The target was the SseB protein N-terminal domain-containing protein from Enterovirga, or possibly one domain of it.

Target sequence: MTDEIGSESFTPQNELEVELVRAAHEPAFRDAFLRELVKAEVYLALLPANGRITVGADGQAVVPPDVRLDLEPIVRDGKTLFPIFSAPVRAQAAYQANHFIATDKVHNIFLRHPGTEFVLNPGSDYGVLLLRSDVEAMLRGDLTAH

Starting binder, a 93-residue minibinder: GVEVVDEDPDTLLLRYKGSVILVELQPRQVYVATLLDPDASNEDEAEVLRLAIAIGLEASRRTGRPVRFRVGSSNELLTAEELAEVVEEVLSR

In silico complex, binder last:
């Protein structure tokens, strides 16, 4: 009878997500997950700077060649967080058609945006908050000094 | 010793003396970022920054792209010459 369909809306899409779900249910595996995460490719939802998008005659979004694509932060509990996603479907579910999905390694993202904080899969039951101390520990390898 | 944490054709992530160096080959530049250990001695910080300069300049030479450096949380992108000046300032503290 027990049915987890409502509580299991998060079907893992790749090996990183299998480890994410494991770490969410077994806190002892959080550090191992973060060590894997820092080297993993994740997905970004990017907007043209200032939100400008040109719509062509056929309805397709066109980014002018001189427009940068930037991360769009979210504000939660007074913190400014940059969202990252463990699979494209997570980013697509979070944003509408005017975002562009890019991929990069987590450590590149962290070091391209120094001093910032992140949230993996915001709004998900398997979201992970990455505060500045978490980001720095992941980069320096300080997660399991025991 | 220098630890290679991750490497692919466009990326090199290193740990050295408690600090972190990223070298990223971007389309228009070589980007070099450091995260300095807050507990590092001035000598260790200088050694980390000198390594970052050396690797960044070599990557610039090989790719033909200008190199730009970022230290810590600063938004300022430095040239190799500007970062070398920072190294001298660190050593004179």

Every structure here was computed, and every verdict on binding was drawn from those predicted structures rather than from a measurement.

## Mutant 1: L22->R and E24->D

With L22->R and E24->D, the binder was predicted to bind the target far less readily than the starting design, which stayed on as the incumbent.

Both positions lie on the binder's third strand. L22 had rested against N108 and L111 on a target helix. E24 had touched N108 and formed a salt bridge with the target's R112, while sitting close to the like charge of its D104. The mutant could not be placed on the target with any confidence. Arginine at 22 may have put a charge where L111 needed a nonpolar partner, although this pair alone could not separate the two changes.

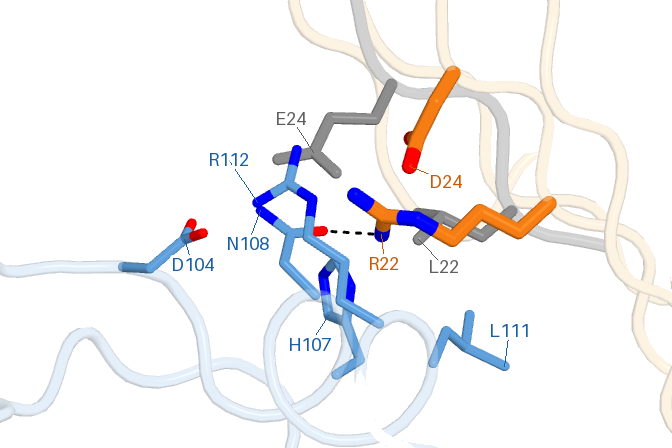
L22->R and E24->D near the target's D104, H107, N108, L111 and R112, with old side chains in gray, new ones in orange and target residues in blue. Here and below, any dashes link polar atoms that lie close in one sampled model; the description keeps to bonds found in a majority of the models.

## Mutant 2: R70->Y

After R70->Y, modelled binding fell far below the incumbent's, and the change was dropped.

R70, on the binder's fifth strand, lay against P114 in a target loop, and tyrosine did the same. The losses came elsewhere: the binder's D6 left the target's K39, and its R15 gave up a hydrogen bond to the backbone of the target's M138. Aromatic rings often stack well on proline, but here a rigid ring may have fitted less well than a flexible, positively charged chain.

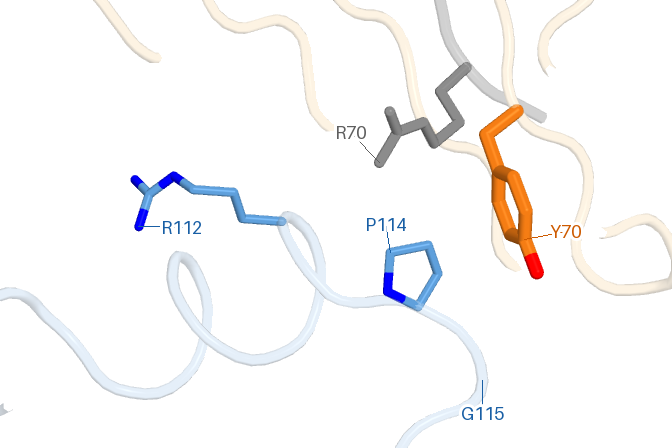
R70->Y beside the target's R112, P114 and G115.

## Mutant 3: V20->D

The V20->D variant was expected to bind the target much worse than the incumbent, and was set aside.

V20, on the third strand, had nestled against the target's L139 and R140. With aspartate there, no reliable complex emerged. A nearby arginine might seem to invite an acid, but covering a carboxylate with a leucine strips away its water and offers little in return. Aspartate is also a poorer strand former than valine, so the binder's sheet may have suffered too.

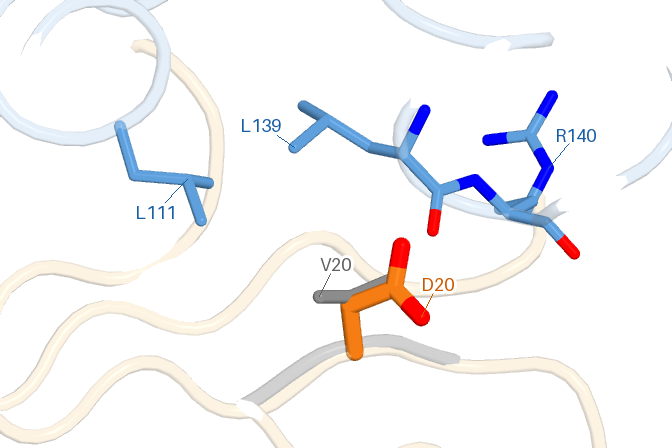
V20->D laid onto the earlier design's pose, with the target's L111, L139 and R140.

## Mutant 4: L13->Q and R15->S

Carrying L13->Q and R15->S, the binder was predicted to engage the target far less readily, so neither change was kept.

These residues are neighbors on one face of the second strand. L13 had leaned on the target's H107, while R15 touched R140 and hydrogen-bonded to the backbone of M138, L139 and R140. The mutant had no trustworthy binding position. Exposed carbonyls at the end of a helix make good partners for arginine, and serine was probably too short to reach them. Glutamine also made position 13 polar, so either change could have been responsible.

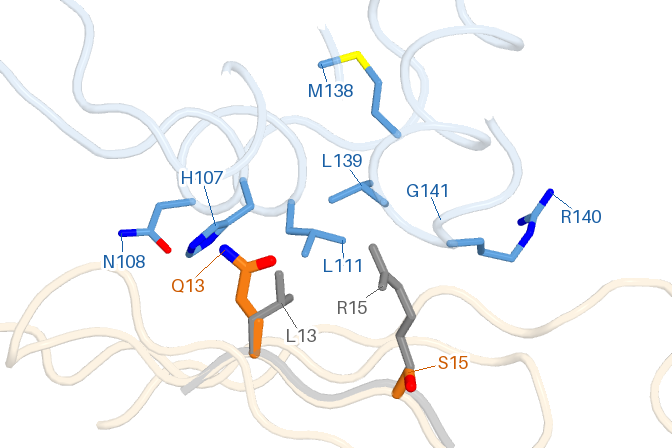
L13->Q and R15->S laid onto the earlier design's pose, with target residues including H107, M138, L139 and R140.

## Mutant 5: V67->A

Predicted binding dropped sharply with V67->A, leaving the incumbent in place.

Neither valine nor alanine at this fifth-strand position made a lasting contact with the target, so the interface did not explain the result. Valine may have helped to support the binder's own fold.

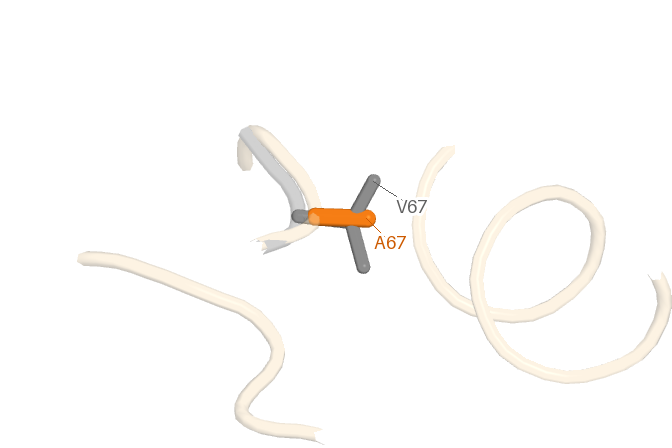
V67->A with the old binder laid onto the new pose and no target residue close enough to draw.

## Mutant 6: E24->D and R70->K

The variant with E24->D and R70->K was predicted to bind the target better. It became the incumbent, and both changes were carried forward.

The shorter D24 kept the salt bridge to the target's R112 but no longer touched N108 or sat close to D104. K70 lay against the target's P114, as arginine had. Elsewhere, the binder's P38 gained contact with R140, its D6 lost touch with K39 and its hydrogen bond to H107, and its R15 let go of the M138 backbone.

Keeping an attraction while easing a repulsion is a plausible source of the gain, but lysine could have contributed too. The result also made L22->R the likelier culprit in mutant 1, which shared E24->D.

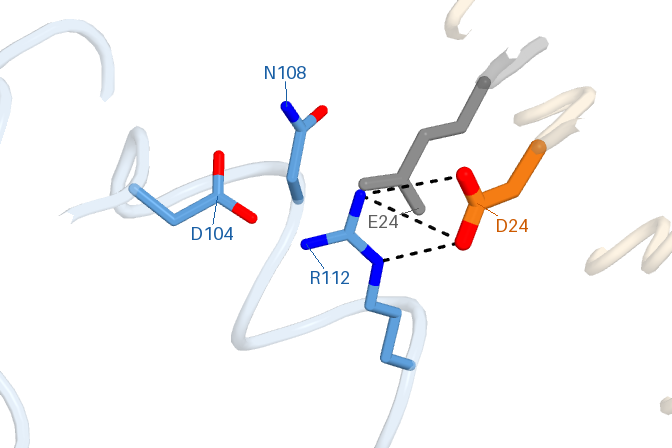
E24->D among the target's D104, N108 and R112.

## Mutant 7: L13->S and D24->Y

With L13->S and D24->Y, the binder's computed hold on the target was far weaker than the incumbent's, and both changes were discarded.

L13 had covered the target's H107, and D24 had paired with its R112. No dependable pose was found for the mutant. Serine offers little nonpolar surface and tyrosine cannot form a salt bridge, so each change removed a potentially useful feature. Their shares of the loss remained unknown.

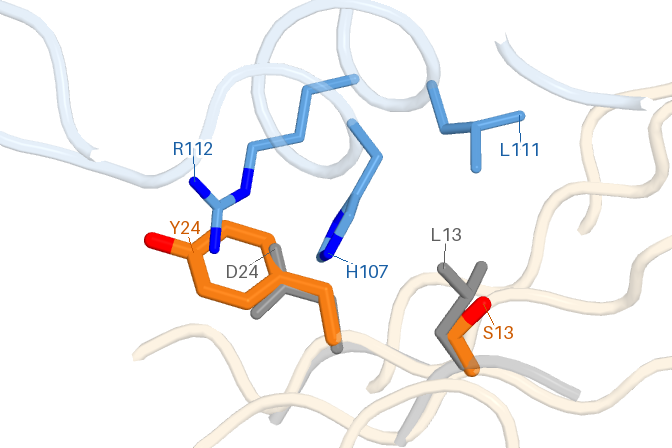
L13->S and D24->Y laid onto the earlier design's pose, with the target's H107, L111 and R112.

## Mutant 8: A33->P

In the model, A33->P moved binding downward, and alanine was retained.

A33, on the fourth strand, touched the target's L111, and so did proline. The contacts therefore gave no reason for the decline. Proline lacks a backbone amide hydrogen and restricts the chain's shape, so it may have disturbed the sheet that presents the binding residues.

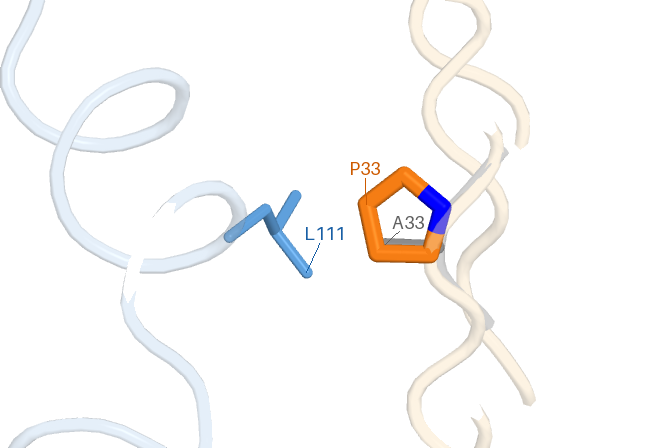
A33->P next to the target's L111.

## Mutant 9: D37->W

The D37->W variant was expected to bind about as well as the incumbent, and was not adopted.

D37, in a binder loop, only grazed the target's R140, whereas tryptophan settled against it. An indole ring can pair well with arginine, but that may merely have made up for losing a negative charge near a positive one. Fuller contact at this spot brought no predicted benefit.

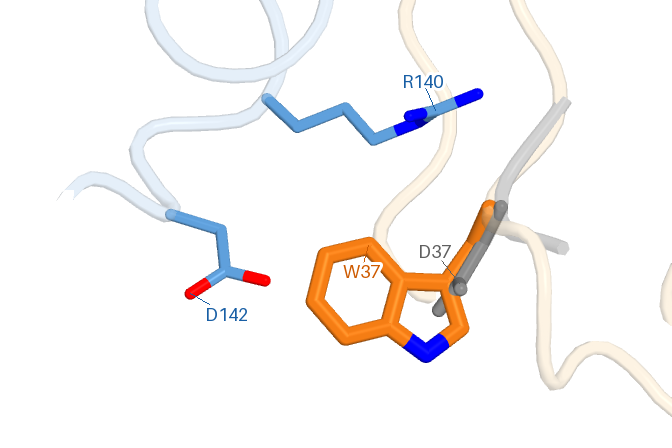
D37->W near the target's R140 and D142, with the old binder laid onto the new pose.

## Mutant 10: S73->E and S74->A

Given S73->E and S74->A, the binder was predicted to bind far less readily, and the incumbent stood.

In this binder loop, S73 had brushed the target's P114, G115 and R132, and S74 had brushed P114. E73 pressed against P114 and G115 and formed a salt bridge with R132, but also came near the target's negative E136. A74 made no consistent contact. Farther away, the binder's D6 regained its hydrogen bond to H107, and R140 lost the binder's P38 while gaining contact and a backbone hydrogen bond from R15.

Repulsion from E136, crowding by the longer side chain or loss of the S74 hydroxyl could each have outweighed the new salt bridge.

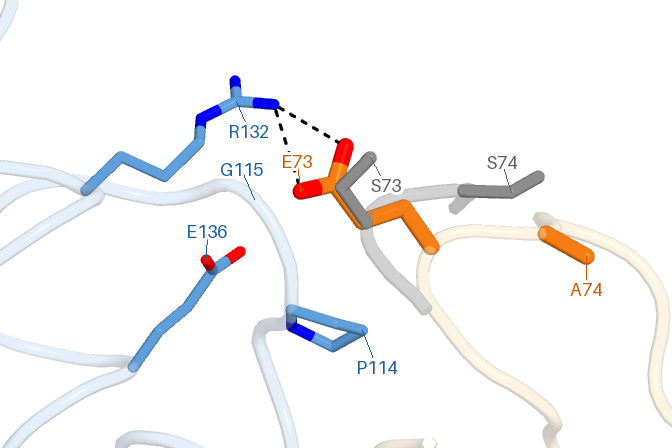
S73->E and S74->A with the target's P114, G115, R132 and E136.

## Mutant 11: L13->Y and K70->Y

Modelled binding went steeply down after L13->Y and K70->Y, and neither was carried forward.

Y13 reached beyond leucine's partner, the target's H107, to L111 and L139, and hydrogen-bonded to the L139 backbone. Y70 stayed on P114. The binder's D6, R15 and V20 gained contacts with H107, R140 and L111 respectively, while its L22 lost N108 and its P38 lost R140.

Tyrosine at 70 had already been costly by itself in mutant 2, so it may account for this result as well. The extra contacts of Y13 did not rescue the pair, and its own effect was left open.

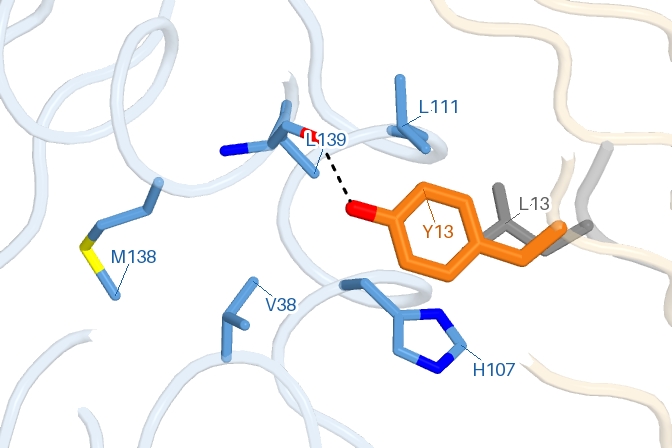
L13->Y with the target's V38, H107, L111, M138 and L139.

## Mutant 12: V20->A

The V20->A variant was predicted to bind much worse, so valine stayed.

In the incumbent, V20 made only light contact with the target's L111 and L139. Alanine sat against L139, and the surrounding contacts shifted. The binder's D6 hydrogen-bonded to H107, T11 met N108 and R15 reached the M138 backbone, while L22 lost N108 and P38 lost R140. Together with V20->D, this suggested that valine's branched, nonpolar shape mattered, perhaps as much for steadying the strand as for touching the target.

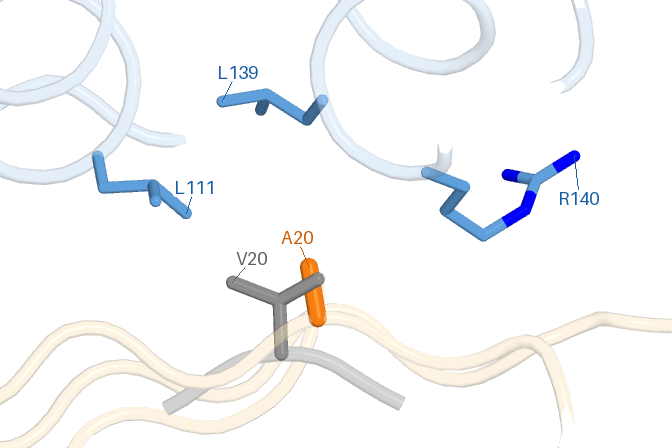
V20->A beside the target's L111, L139 and R140.

## Mutant 13: S73->D

With S73->D, the binder was expected to bind the target much as before, and the incumbent was kept.

Where serine had skimmed the target's P114, G115 and R132, aspartate lay against G115 and formed a salt bridge with R132. It also sat near E136, so attraction and repulsion may have cancelled. Since an acid was tolerated here, the loss in mutant 10 more likely came from glutamate's length or from S74->A than from charge alone.

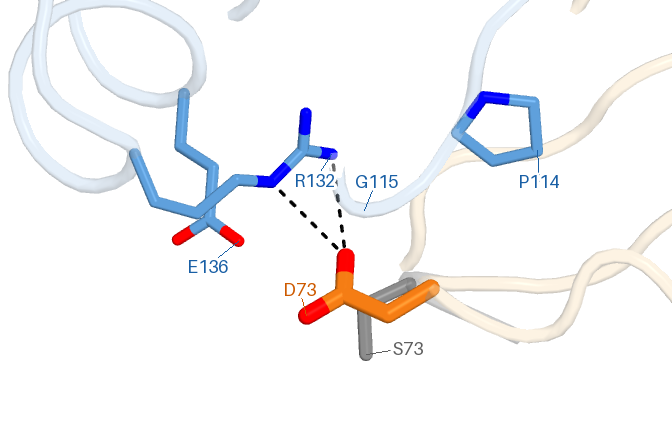
S73->D with the target's P114, G115, R132 and E136.

## Mutant 14: L36->M

Computed binding fell a long way after L36->M, and the change was rejected.

Leucine and methionine at this loop position both made only glancing contact with the target's R140, which left the drop unexplained. Even a conservative swap might have altered how the loop packed within the binder.

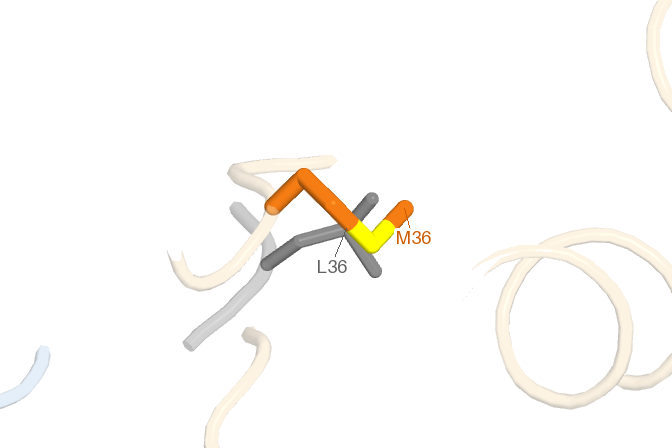
L36->M, with no target residue close enough to draw.

## Mutant 15: S73->Y

The S73->Y variant was expected to bind far worse than the incumbent, so serine remained.

Tyrosine turned serine's faint contacts with the target's P114, G115 and R132 into full ones and added a hydrogen bond to E136. The rest of the interface shifted as it had in mutant 10, with D6 bonding to the target's H107 and R15 gaining on R140 as P38 left it. A larger residue at 73 may have nudged the binder into a less favorable position, which would also fit the tolerance of the smaller aspartate.

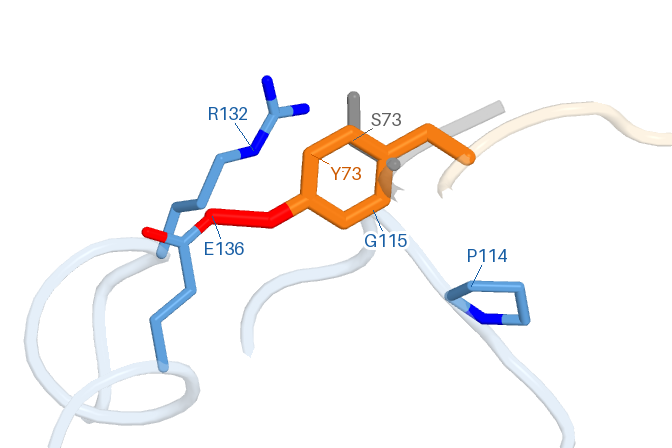
S73->Y with the target's P114, G115, R132 and E136.

## Mutant 16: L22->F

With L22->F, the binder was predicted to bind the target more readily, and this mutant became the incumbent.

Phenylalanine kept leucine's partners, the target's N108 and L111, while the binder's A33 lost contact with L111. The broader ring probably covered this patch of helix more fully, perhaps taking over some of the role of A33. That reading agreed with mutant 1, where a charged residue at 22 accompanied a large predicted loss.

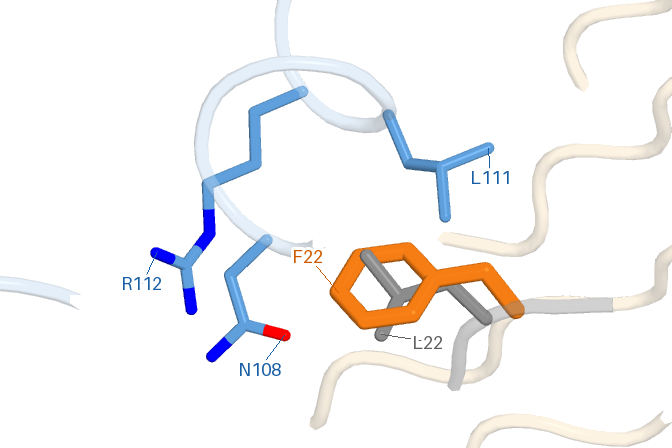
L22->F against the target's N108, L111 and R112.

## The final design and what the target wants

The best design combined L22->F, E24->D and R70->K. Its modelled interface was confident, and its predicted binding was far better than that of the starting design.

Final sequence: GVEVVDEDPDTLLLRYKGSVIFVDLQPRQVYVATLLDPDASNEDEAEVLRLAIAIGLEASRRTGRPVRFKVGSSNELLTAEELAEVVEEVLSR

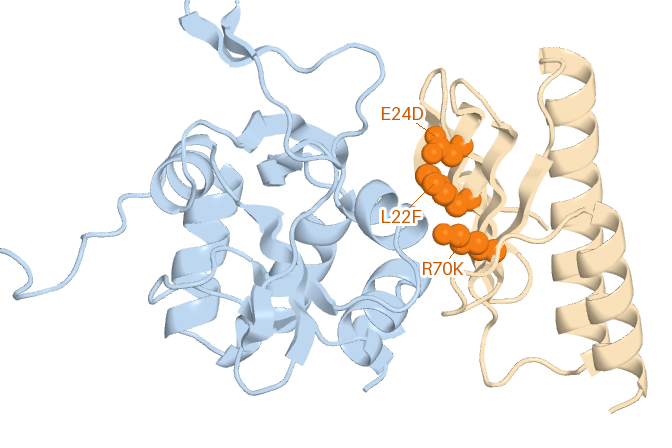
The whole final complex, with the target in pale blue, the binder in pale orange and side chains that differ from the start as orange spheres.

The predictions favored a binder sheet with a nonpolar center laid across the target's H107, N108, L111 and L139. Phenylalanine did best at binder position 22, and valine beat both alanine and aspartate at 20. Leucine remained the safest choice at 13, although it was only ever replaced alongside another change.

Around that center, the favored design had a short acid at 24, paired with the target's R112 and clear of D104, and a flexible basic residue at 70 against P114. Its R15 bonded to the target backbone at L139 and R140. The binder's D6 and D8 paired with K105, Y31 bonded to the L111 backbone and touched R112, L35 lay against E136, L139 and R140, and P38 met R140. Those last five positions were never varied, so their importance rested on contacts alone.

The predictions argued against charge at 20 and probably 22, proline at 33, tyrosine at 70 and bulk at 73. They also favored keeping V67 and L36, despite how little either touched the target. Added contacts from the binder's loops brought no predicted gain, while the improvements came from modest changes to strand residues already at the interface.